Designing a nanobody against ribosome hibernation promoting factor

Our target is ribosome hibernation promoting factor from Betaproteobacteria, or possibly one domain of it. The site lies across several strands and takes in part of a helix and some loops. Every structure and outcome here is computed, and none is measured in a laboratory.

The target sequence: MKIIIHGHHLEVTAAIKAHLNDKLELIKKHFHEIIQINVSLLVDKTQEKEHRQTAELSIHILGKDLFSQAHHQDLYLAIDAAVQKLDKQILKLKERTKNHHLPLHPKHKLDNFAGLNL

The starting binder, a nanobody of 119 residues: DVQLVESGGGLVQAGGSLRLSCAASGFTLSRYPMYWGRQAPGKGREWVSGIMSITGQTYYADSVKGRFTISRDNAKNTLYLQMNNLKPEDTALYYCARLGAGYGEEDYWGQGTQVTVSS

Backbone model:
Amino acid sequence: MKIIIHGHHLEVTAAIKAHLNDKLELIKKHFHEIIQINVSLLVDKTQEKEHRQTAELSIHILGKDLFSQAHHQDLYLAIDAAVQKLDKQILKLKERTKNHHLPLHPKHKLDNFAGLNL
Amino acid sequence: DVQLVESGGGLVQAGGSLRLSCAASGFTLSRYPMYWGRQAPGKGREWVSGIMSITGQTYYADSVKGRFTISRDNAKNTLYLQMNNLKPEDTALYYCARLGAGYGEEDYWGQGTQVTVSS
Repeated sequence: MKIIIHGHHLEVTAAIKAHLNDKLELIKKHFHEIIQINVSLLVDKTQEKEHRQTAELSIHILGKDLFSQAHHQDLYLAIDAAVQKLDKQILKLKERTKNHHLPLHPKHKLDNFAGLNL
Repeated sequence: DVQLVESGGGLVQAGGSLRLSCAASGFTLSRYPMYWGRQAPGKGREWVSGIMSITGQTYYADSVKGRFTISRDNAKNTLYLQMNNLKPEDTALYYCARLGAGYGEEDYWGQGTQVTVSS
């Protein structure tokens, strides 16, 4: 699995890279056919404290593009939240691939970016 | 309050073009991944195109790739979908959406704008 990391208005330190690698290995457990995950990190000090740090992820799996984002006052917590959301989308996509019936209630229509395509 | 208002839909002949707009209020559009979806009569929602917030990288469903272009104007807080070479199968209610940030936050949706492509 290849992890591509881009920093916007921040230096991507060894500590940040190590944290990302550890968290993204958990995603690999759920779908080991993952070739590449793109990570974008942003710091915007003009924002309220809780929204200053942003982590965005994208991945291509099973013919779909999946995306997640989180804002937080702590970059590591933003990373954790974005990874957790992406992991949930991967699990949901795997369940839909196994089960070809469409969801019957509105909750699935609200889930996320690529999940809504399914 | 977060609000998304789509406009620019209408009736168009096959092969024609339309440009959809999504005016965002209550948040800064460029801070969130944004996307267009559509729903044809009697069918489920289909994801059409998305744009990432930080990089501006764009993504397209295979059915629209090469014909549709997503873009944004951050100064106007507006998302766009340029639709070229329209086909009858593109007939649908088109809506824009903001990706929910973090675990458990739901996406925000507009009301949609109708696109009807006649053959």

Residues are numbered sequentially along each chain, not by an antibody scheme. The binder meets the target through its three variable loops, CDR1, CDR2 and CDR3, and parts of its framework. Each step edits the running best and is compared with it.

1. In the binder, Pro33 of CDR1 rests on target Glu56 and Gln69, and Met52 of CDR2 on Glu56 and Phe67. Do P33F and M52A leave affinity intact? No, predicted affinity actually increases, and both edits carry forward. The pose shifts: Phe33 meets target Phe67 and forms a backbone hydrogen bond to Gln69, while Ala52 only grazes Glu56. Binder Ala101 gains backbone pairing with target His71, though binder Ser53 loses its side-chain bonds. Aromatic packing may help, but neither edit can be credited alone.

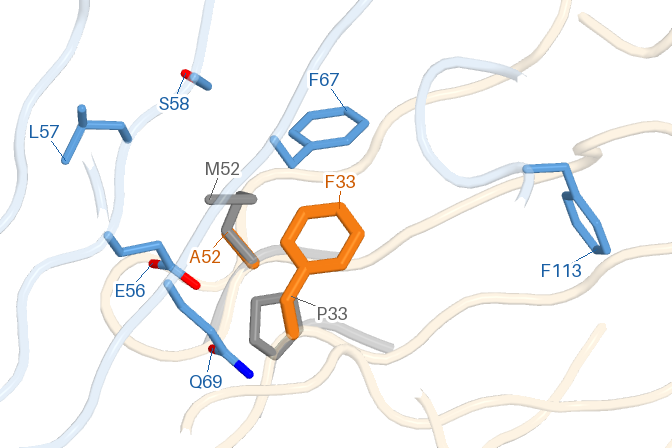
P33F and M52A near target Glu56, Phe67 and Gln69, with old side chains gray, new ones orange and target residues blue. Each close-up shows one of several predicted models, with close polar atoms joined by dashes; the text follows the consensus of the predictions, so the two can differ.

2. In CDR2, Ser53 and Ile54 both make backbone hydrogen bonds to target Glu56, and Ile54 nestles against target His8, Ser40, Leu41, Leu42 and Thr54. Would S53N with I54L give us a better binder? No, a far worse one is predicted. No reliable pose emerges, so contacts cannot explain the loss.

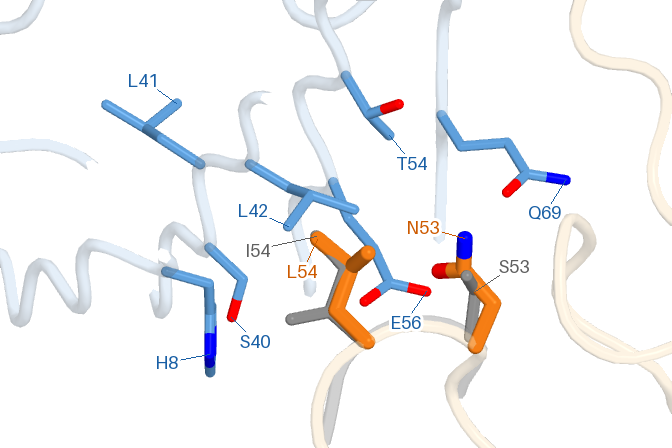
S53N and I54L near target His8, Leu42 and Glu56.

3. Ala101 in CDR3 touches target Gln69 and His71, pairing backbones with the latter. Is A101F an upgrade or a downgrade? A large predicted downgrade. The variant cannot be placed with confidence. Perhaps a bulky ring does not fit where the two backbones approach so closely.

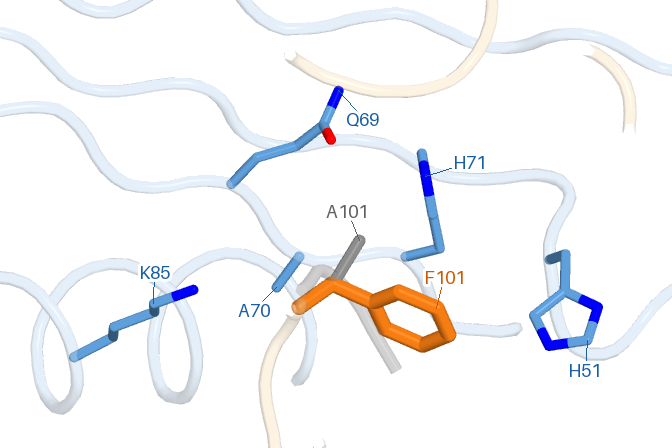
A101F near target Gln69, His71 and Lys85.

4. Does S53D, at the CDR2 serine whose backbone bonds to target Glu56, leave affinity intact? No, computed affinity drops sharply. There is no dependable structure to inspect, but aspartate would bring a negative charge near that glutamate, making repulsion a plausible cause.

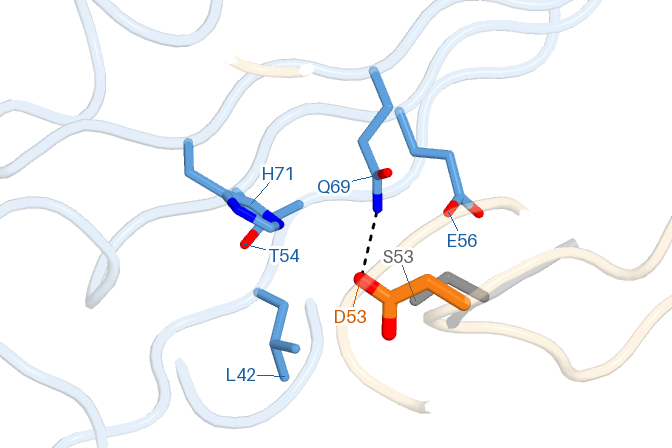
S53D near target Glu56 and Gln69.

5. Tyr103 in CDR3 has no consistent contact with the target in the running best. Would ordering Y103D give us a better binder? Yes, a better one is predicted, and the edit is kept. Asp103 finds no steady partner either, but binder Ser53 regains hydrogen bonds to target Glu56 and Gln69, and framework Trp109 reaches target Leu116. The benefit may be indirect, perhaps through how the loop settles.

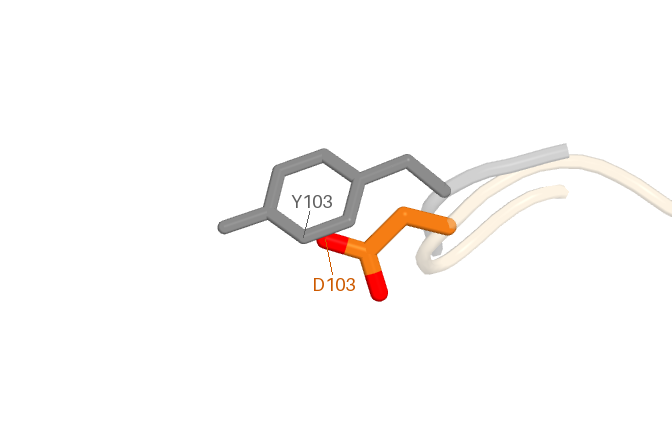
Y103D, with no target residue close enough to draw.

6. Binder Ser53 now bonds to target Glu56 and Gln69, while Leu99 in CDR3 lies against target Phe67 and Ser68. Is S53Q with L99F an upgrade or a downgrade? A downgrade, by prediction. In a shifted pose, the Gln53 side chain bonds to target Gln69 and His71, and Phe99 leaves target Phe67 to lie on Ser68, Gln69 and Lys85. Binder Arg31 trades several contacts for a bond to target Thr46, suggesting that the larger residues displace CDR1.

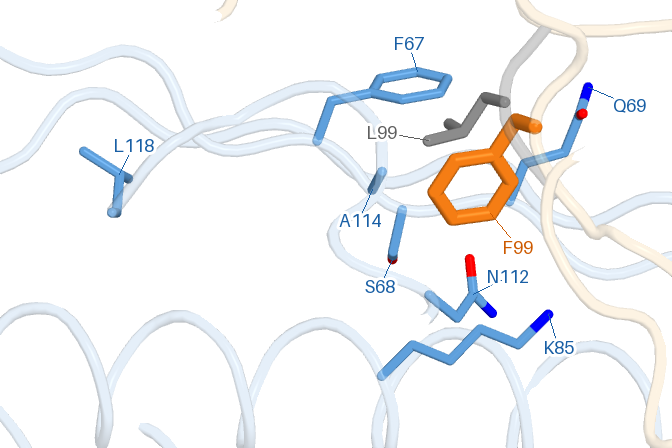
L99F near target Phe67, Ser68, Gln69 and Lys85.

7. Arg31 in CDR1 forms a salt bridge with target Asp44, leans on Gln47 and hydrogen-bonds to His51, Gln69 and His71. Binder Ile54 fills the target patch around Leu42, and Leu99 covers target Phe67 and Ser68. Do R31Y, I54T and L99G leave affinity intact? No, predicted affinity falls steeply. No trustworthy pose remains. Losing the charge or the hydrophobic bulk could each contribute.

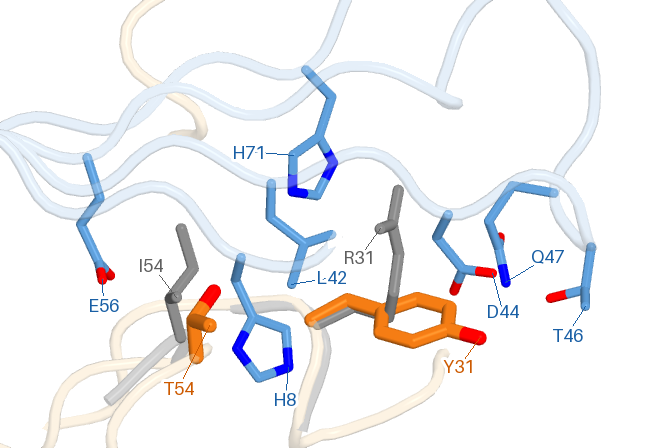
R31Y and I54T, laid onto the earlier design's pose, near target Leu42, Asp44 and Gln47.

8. Binder Phe33 sits on target Phe67, and binder Ala101 lies along target Gln69, Ala70 and His71. Would F33Y with A101N give us a better binder? No, a worse one is expected. Tyr33 keeps the old ring's contacts, but the pose moves, and Asn101 replaces backbone pairing with a side-chain bond to the backbone of target His71. Binder Gly102 pairs with target Gln69 but releases Lys85. The rearranged CDR3 may be the cost, though either edit could cause it.

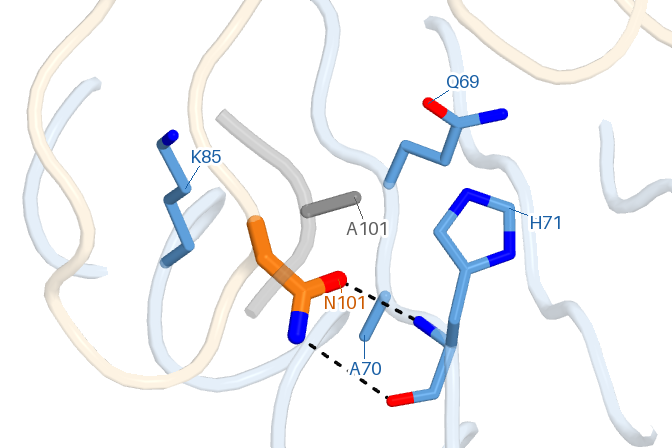
A101N near target Ala70 and His71.

9. Consider S53E, which replaces the CDR2 hydroxyl that bonds to target Glu56 and Gln69. Is it an upgrade or a downgrade? A severe computed downgrade. Glu53 keeps its backbone bond but loses the side-chain bonds and sets its negative charge beside target Glu56. Binder Ile54 also loses its backbone bond there. Repulsion is the likely reason, as with aspartate.

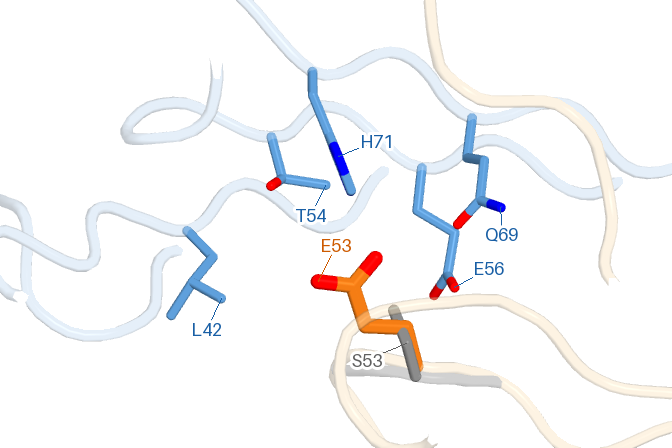
S53E near target Glu56, Gln69 and His71.

10. S53G and I54V shrink the binder residues that bond to target Glu56 and cover the Leu42 patch. Do they leave affinity intact? No, modelled affinity drops a long way. Both backbone bonds survive, but Gly53 has no hydroxyl to offer, and Val54 loses target Leu41 and Thr54 while picking up Glu56. Backbone bonding alone seems insufficient here.

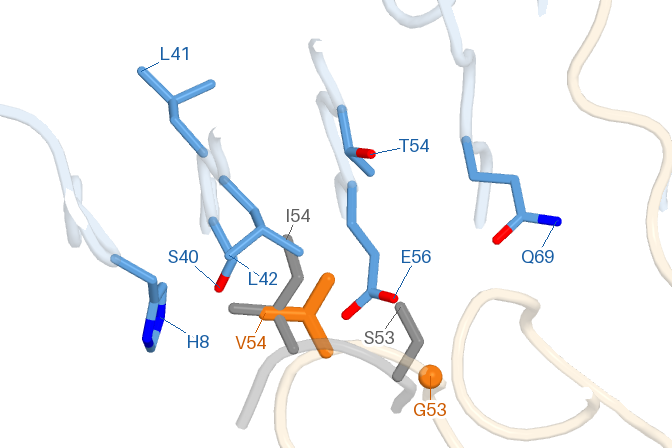
S53G and I54V near target Leu41, Thr54 and Glu56.

11. In CDR2, Ala52 only brushes target Glu56, while Ile54 bonds to it and occupies the Leu42 patch. Would ordering A52F with I54P give us a better binder? No, the prediction is for a much worse one. Its placement is uncertain. Proline removes a backbone hydrogen-bond donor and phenylalanine adds rigid bulk, so either might distort the loop.

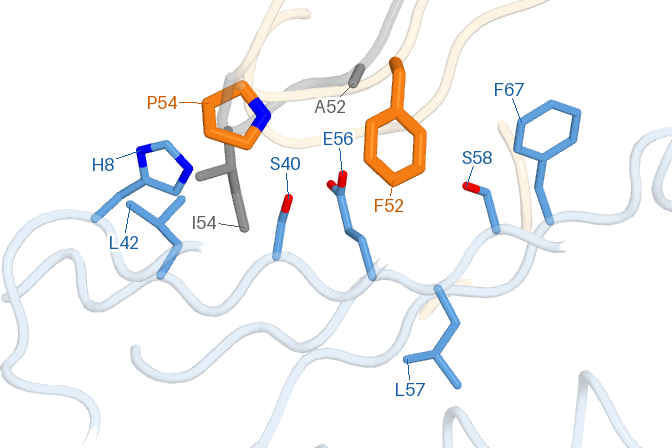
A52F and I54P near target Leu42, Glu56 and Phe67.

12. Binder Ile54 touches target His8, Ser40, Leu41, Leu42 and Thr54. Is I54L on its own an upgrade or a downgrade? A large downgrade in predicted binding. The pose shifts, and Leu54 keeps its backbone bond but no longer reaches target Leu41 or Thr54. Leucine has the same atoms as isoleucine, branched differently, so this patch apparently selects for shape as well as hydrophobicity.

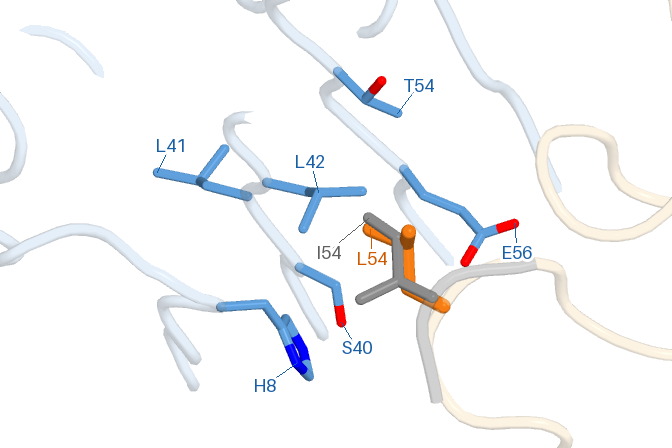
I54L near target His8, Leu41, Leu42 and Thr54.

13. In CDR2, Ala52 skims target Glu56, Ile54 holds the Leu42 patch, and Tyr59 rests on target Phe67. Do A52Y, I54R and Y59L leave affinity intact? No, expected affinity plunges. No convincing complex is found. A long, charged arginine probably suits the isoleucine's site poorly, but its effect is not isolated.

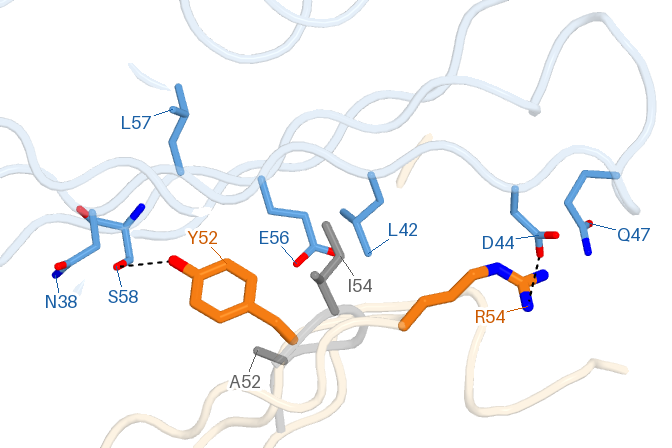
A52Y and I54R near target Leu42, Asp44 and Glu56.

14. Binder Arg31 bridges to target Asp44 amid its hydrogen bonds, while the backbones of CDR3 Gly100 and Ala101 bond to target Lys85 and His71, respectively. Would R31K, G100T and A101F give us a better binder? No, a far worse one by computation. In the altered pose, Lys31 keeps the salt bridge and target Gln47 but sheds the other contacts. Thr100 has no regular partner, and Phe101 lies on target Gln69 and Lys85 without pairing to His71. The missing hydrogen bonds may outweigh the new packing.

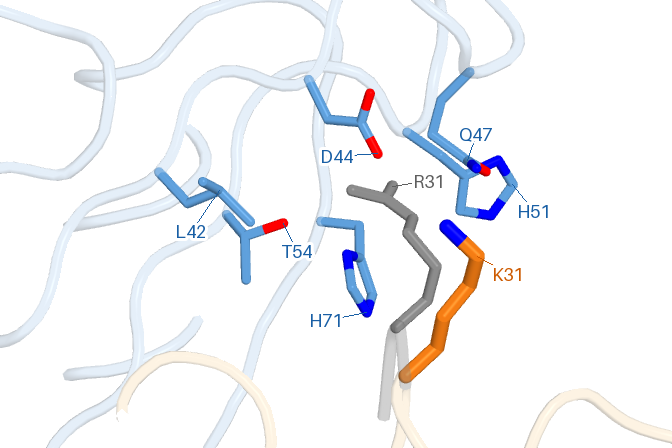
R31K near target Asp44, Gln47 and His51.

15. Tyr35 in CDR1 touches target Leu116, while Ala52 and Thr55 in CDR2 scarcely reach target Glu56 and Ser40. Is the Y35A, A52R and T55K variant an upgrade or a downgrade? A steep predicted downgrade. With no credible pose, the cause stays open, although two long, positive side chains might crowd CDR2.

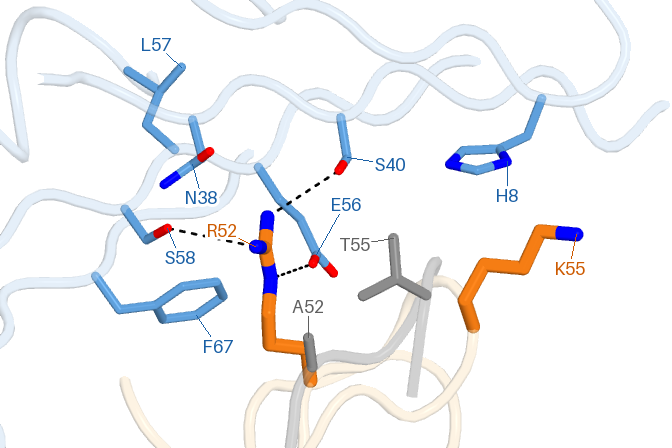
A52R and T55K near target Ser40, Glu56 and Phe67.

16. Binder Arg31, Ile54 and Ala101 engage target Asp44, the Leu42 patch and His71, respectively. Do R31K, I54P and A101N leave affinity intact? No, computed affinity is far lower. The pose is too doubtful to read. Each edit has appeared in another losing combination, and together they may unsettle all three loops.

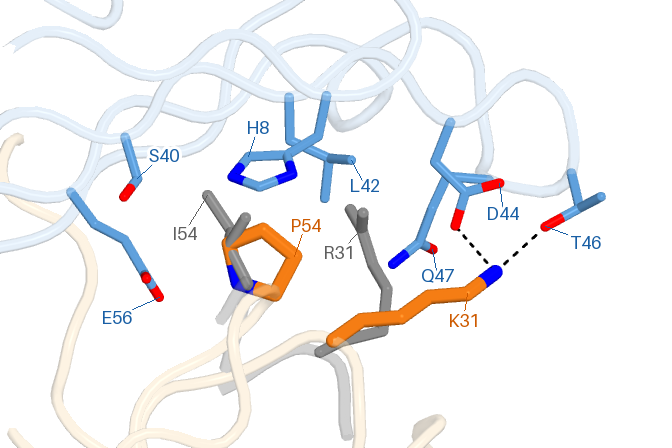
R31K and I54P near target Leu42, Asp44 and Glu56.

17. Tyr32 in CDR1 leans on target His71, and binder Ile54 sits by target His8 and Leu42. Would ordering Y32Q with I54H give us a better binder? No, a much poorer one is predicted. No firm binding arrangement results. Both edits put more polar groups at packing positions, which may spoil the fit.

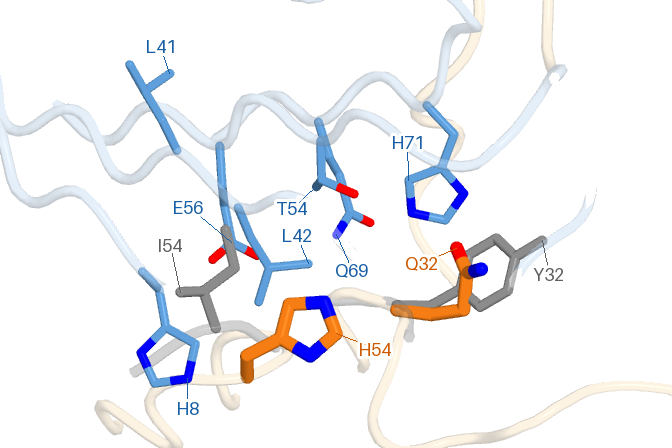
Y32Q and I54H, laid onto the earlier design's pose, near target His8, Leu42 and His71.

18. Phe33 in CDR1 lies against target Phe67 and bonds through its backbone to Gln69. Is F33D an upgrade or a downgrade? A major downgrade, as modelled. New contacts cannot be assigned reliably. The edit removes the ring and adds a negative charge near target Glu56, and either change could hurt.

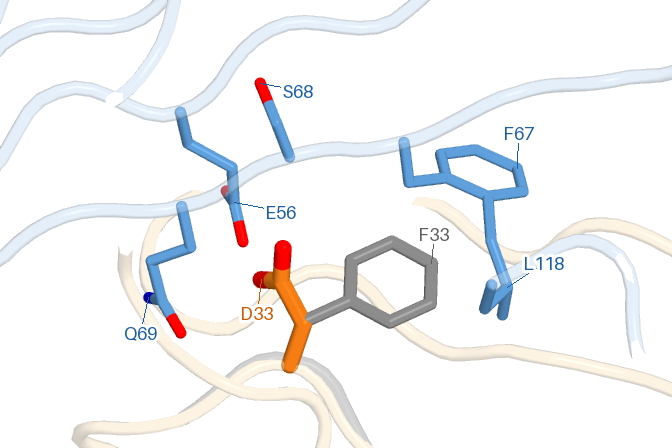
F33D, laid onto the earlier design's pose, near target Glu56, Phe67 and Gln69.

19. In CDR2, Ala52 hardly meets target Glu56 and Thr58 has no lasting contact, while Ala101 in CDR3 pairs backbones with target His71. Do A52M, T58A and A101S leave affinity intact? No, predicted affinity actually rises, and all three are kept. The restored Met52 lies against target Glu56, Ser58 and Phe67, while binder Ala58 still lacks a steady partner. Ser101 exchanges the backbone pairing for hydrogen bonds to the backbone and side chain of target His71, and binder Asp103 gains one to target Gln84. Fuller packing and new polar bonds may both help, but their shares cannot be separated.

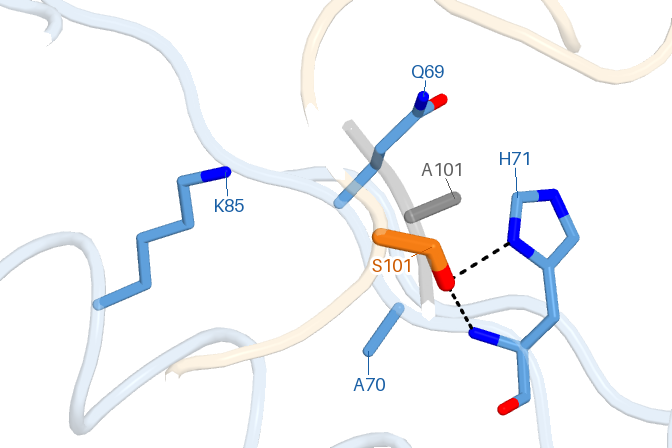
A101S near target Gln69, Ala70 and His71.

The best design overall comes from step 19 and is predicted to be far better than the start. It carries P33F, T58A, A101S and Y103D, with position 52 back at methionine.

Its sequence: DVQLVESGGGLVQAGGSLRLSCAASGFTLSRYFMYWGRQAPGKGREWVSGIMSITGQAYYADSVKGRFTISRDNAKNTLYLQMNNLKPEDTALYYCARLGSGDGEEDYWGQGTQVTVSS

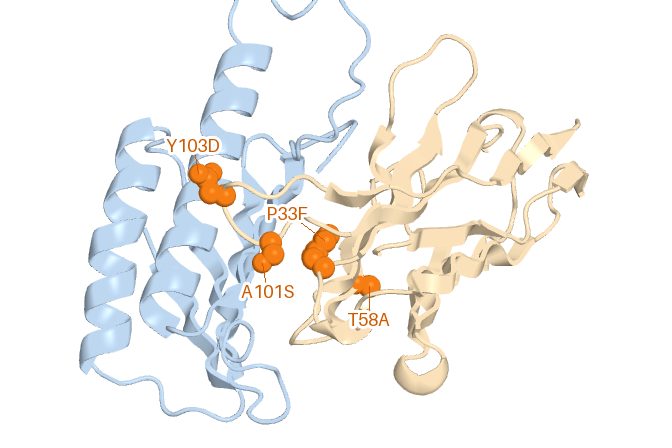
The whole final complex, with the target pale blue, the binder pale orange and side chains that differ from the start as orange spheres.

So what does this target want from a binder? In CDR2, the predictions favor a small, neutral hydrogen-bonding serine at 53 beside target Glu56, and isoleucine at 54 on the patch around target Leu42, where even leucine fares badly. Around target Phe67 they favor a hydrophobic cluster of binder Phe33, Trp47, Met52, Tyr59 and Leu99. Alanine also appears at 52 in an improved design, whereas aromatic residues and arginine appear there only in losing combinations.

In CDR1, the predictions favor keeping Arg31, with its salt bridge to target Asp44, and Tyr32 against target His71. In CDR3 they favor small residues that let the loop lie close: glycines at 100 and 102, and alanine or serine at 101. They also prefer aspartate to tyrosine at 103, which in the final complex bonds to target Gln84 and forms a salt bridge with Lys88, although its advantage appears before those contacts do.

The predictions argue most clearly against a negative charge at binder position 53, aspartate at 33, a bulky ring at 101 and a change of shape at 54, since each fares far worse as a single edit.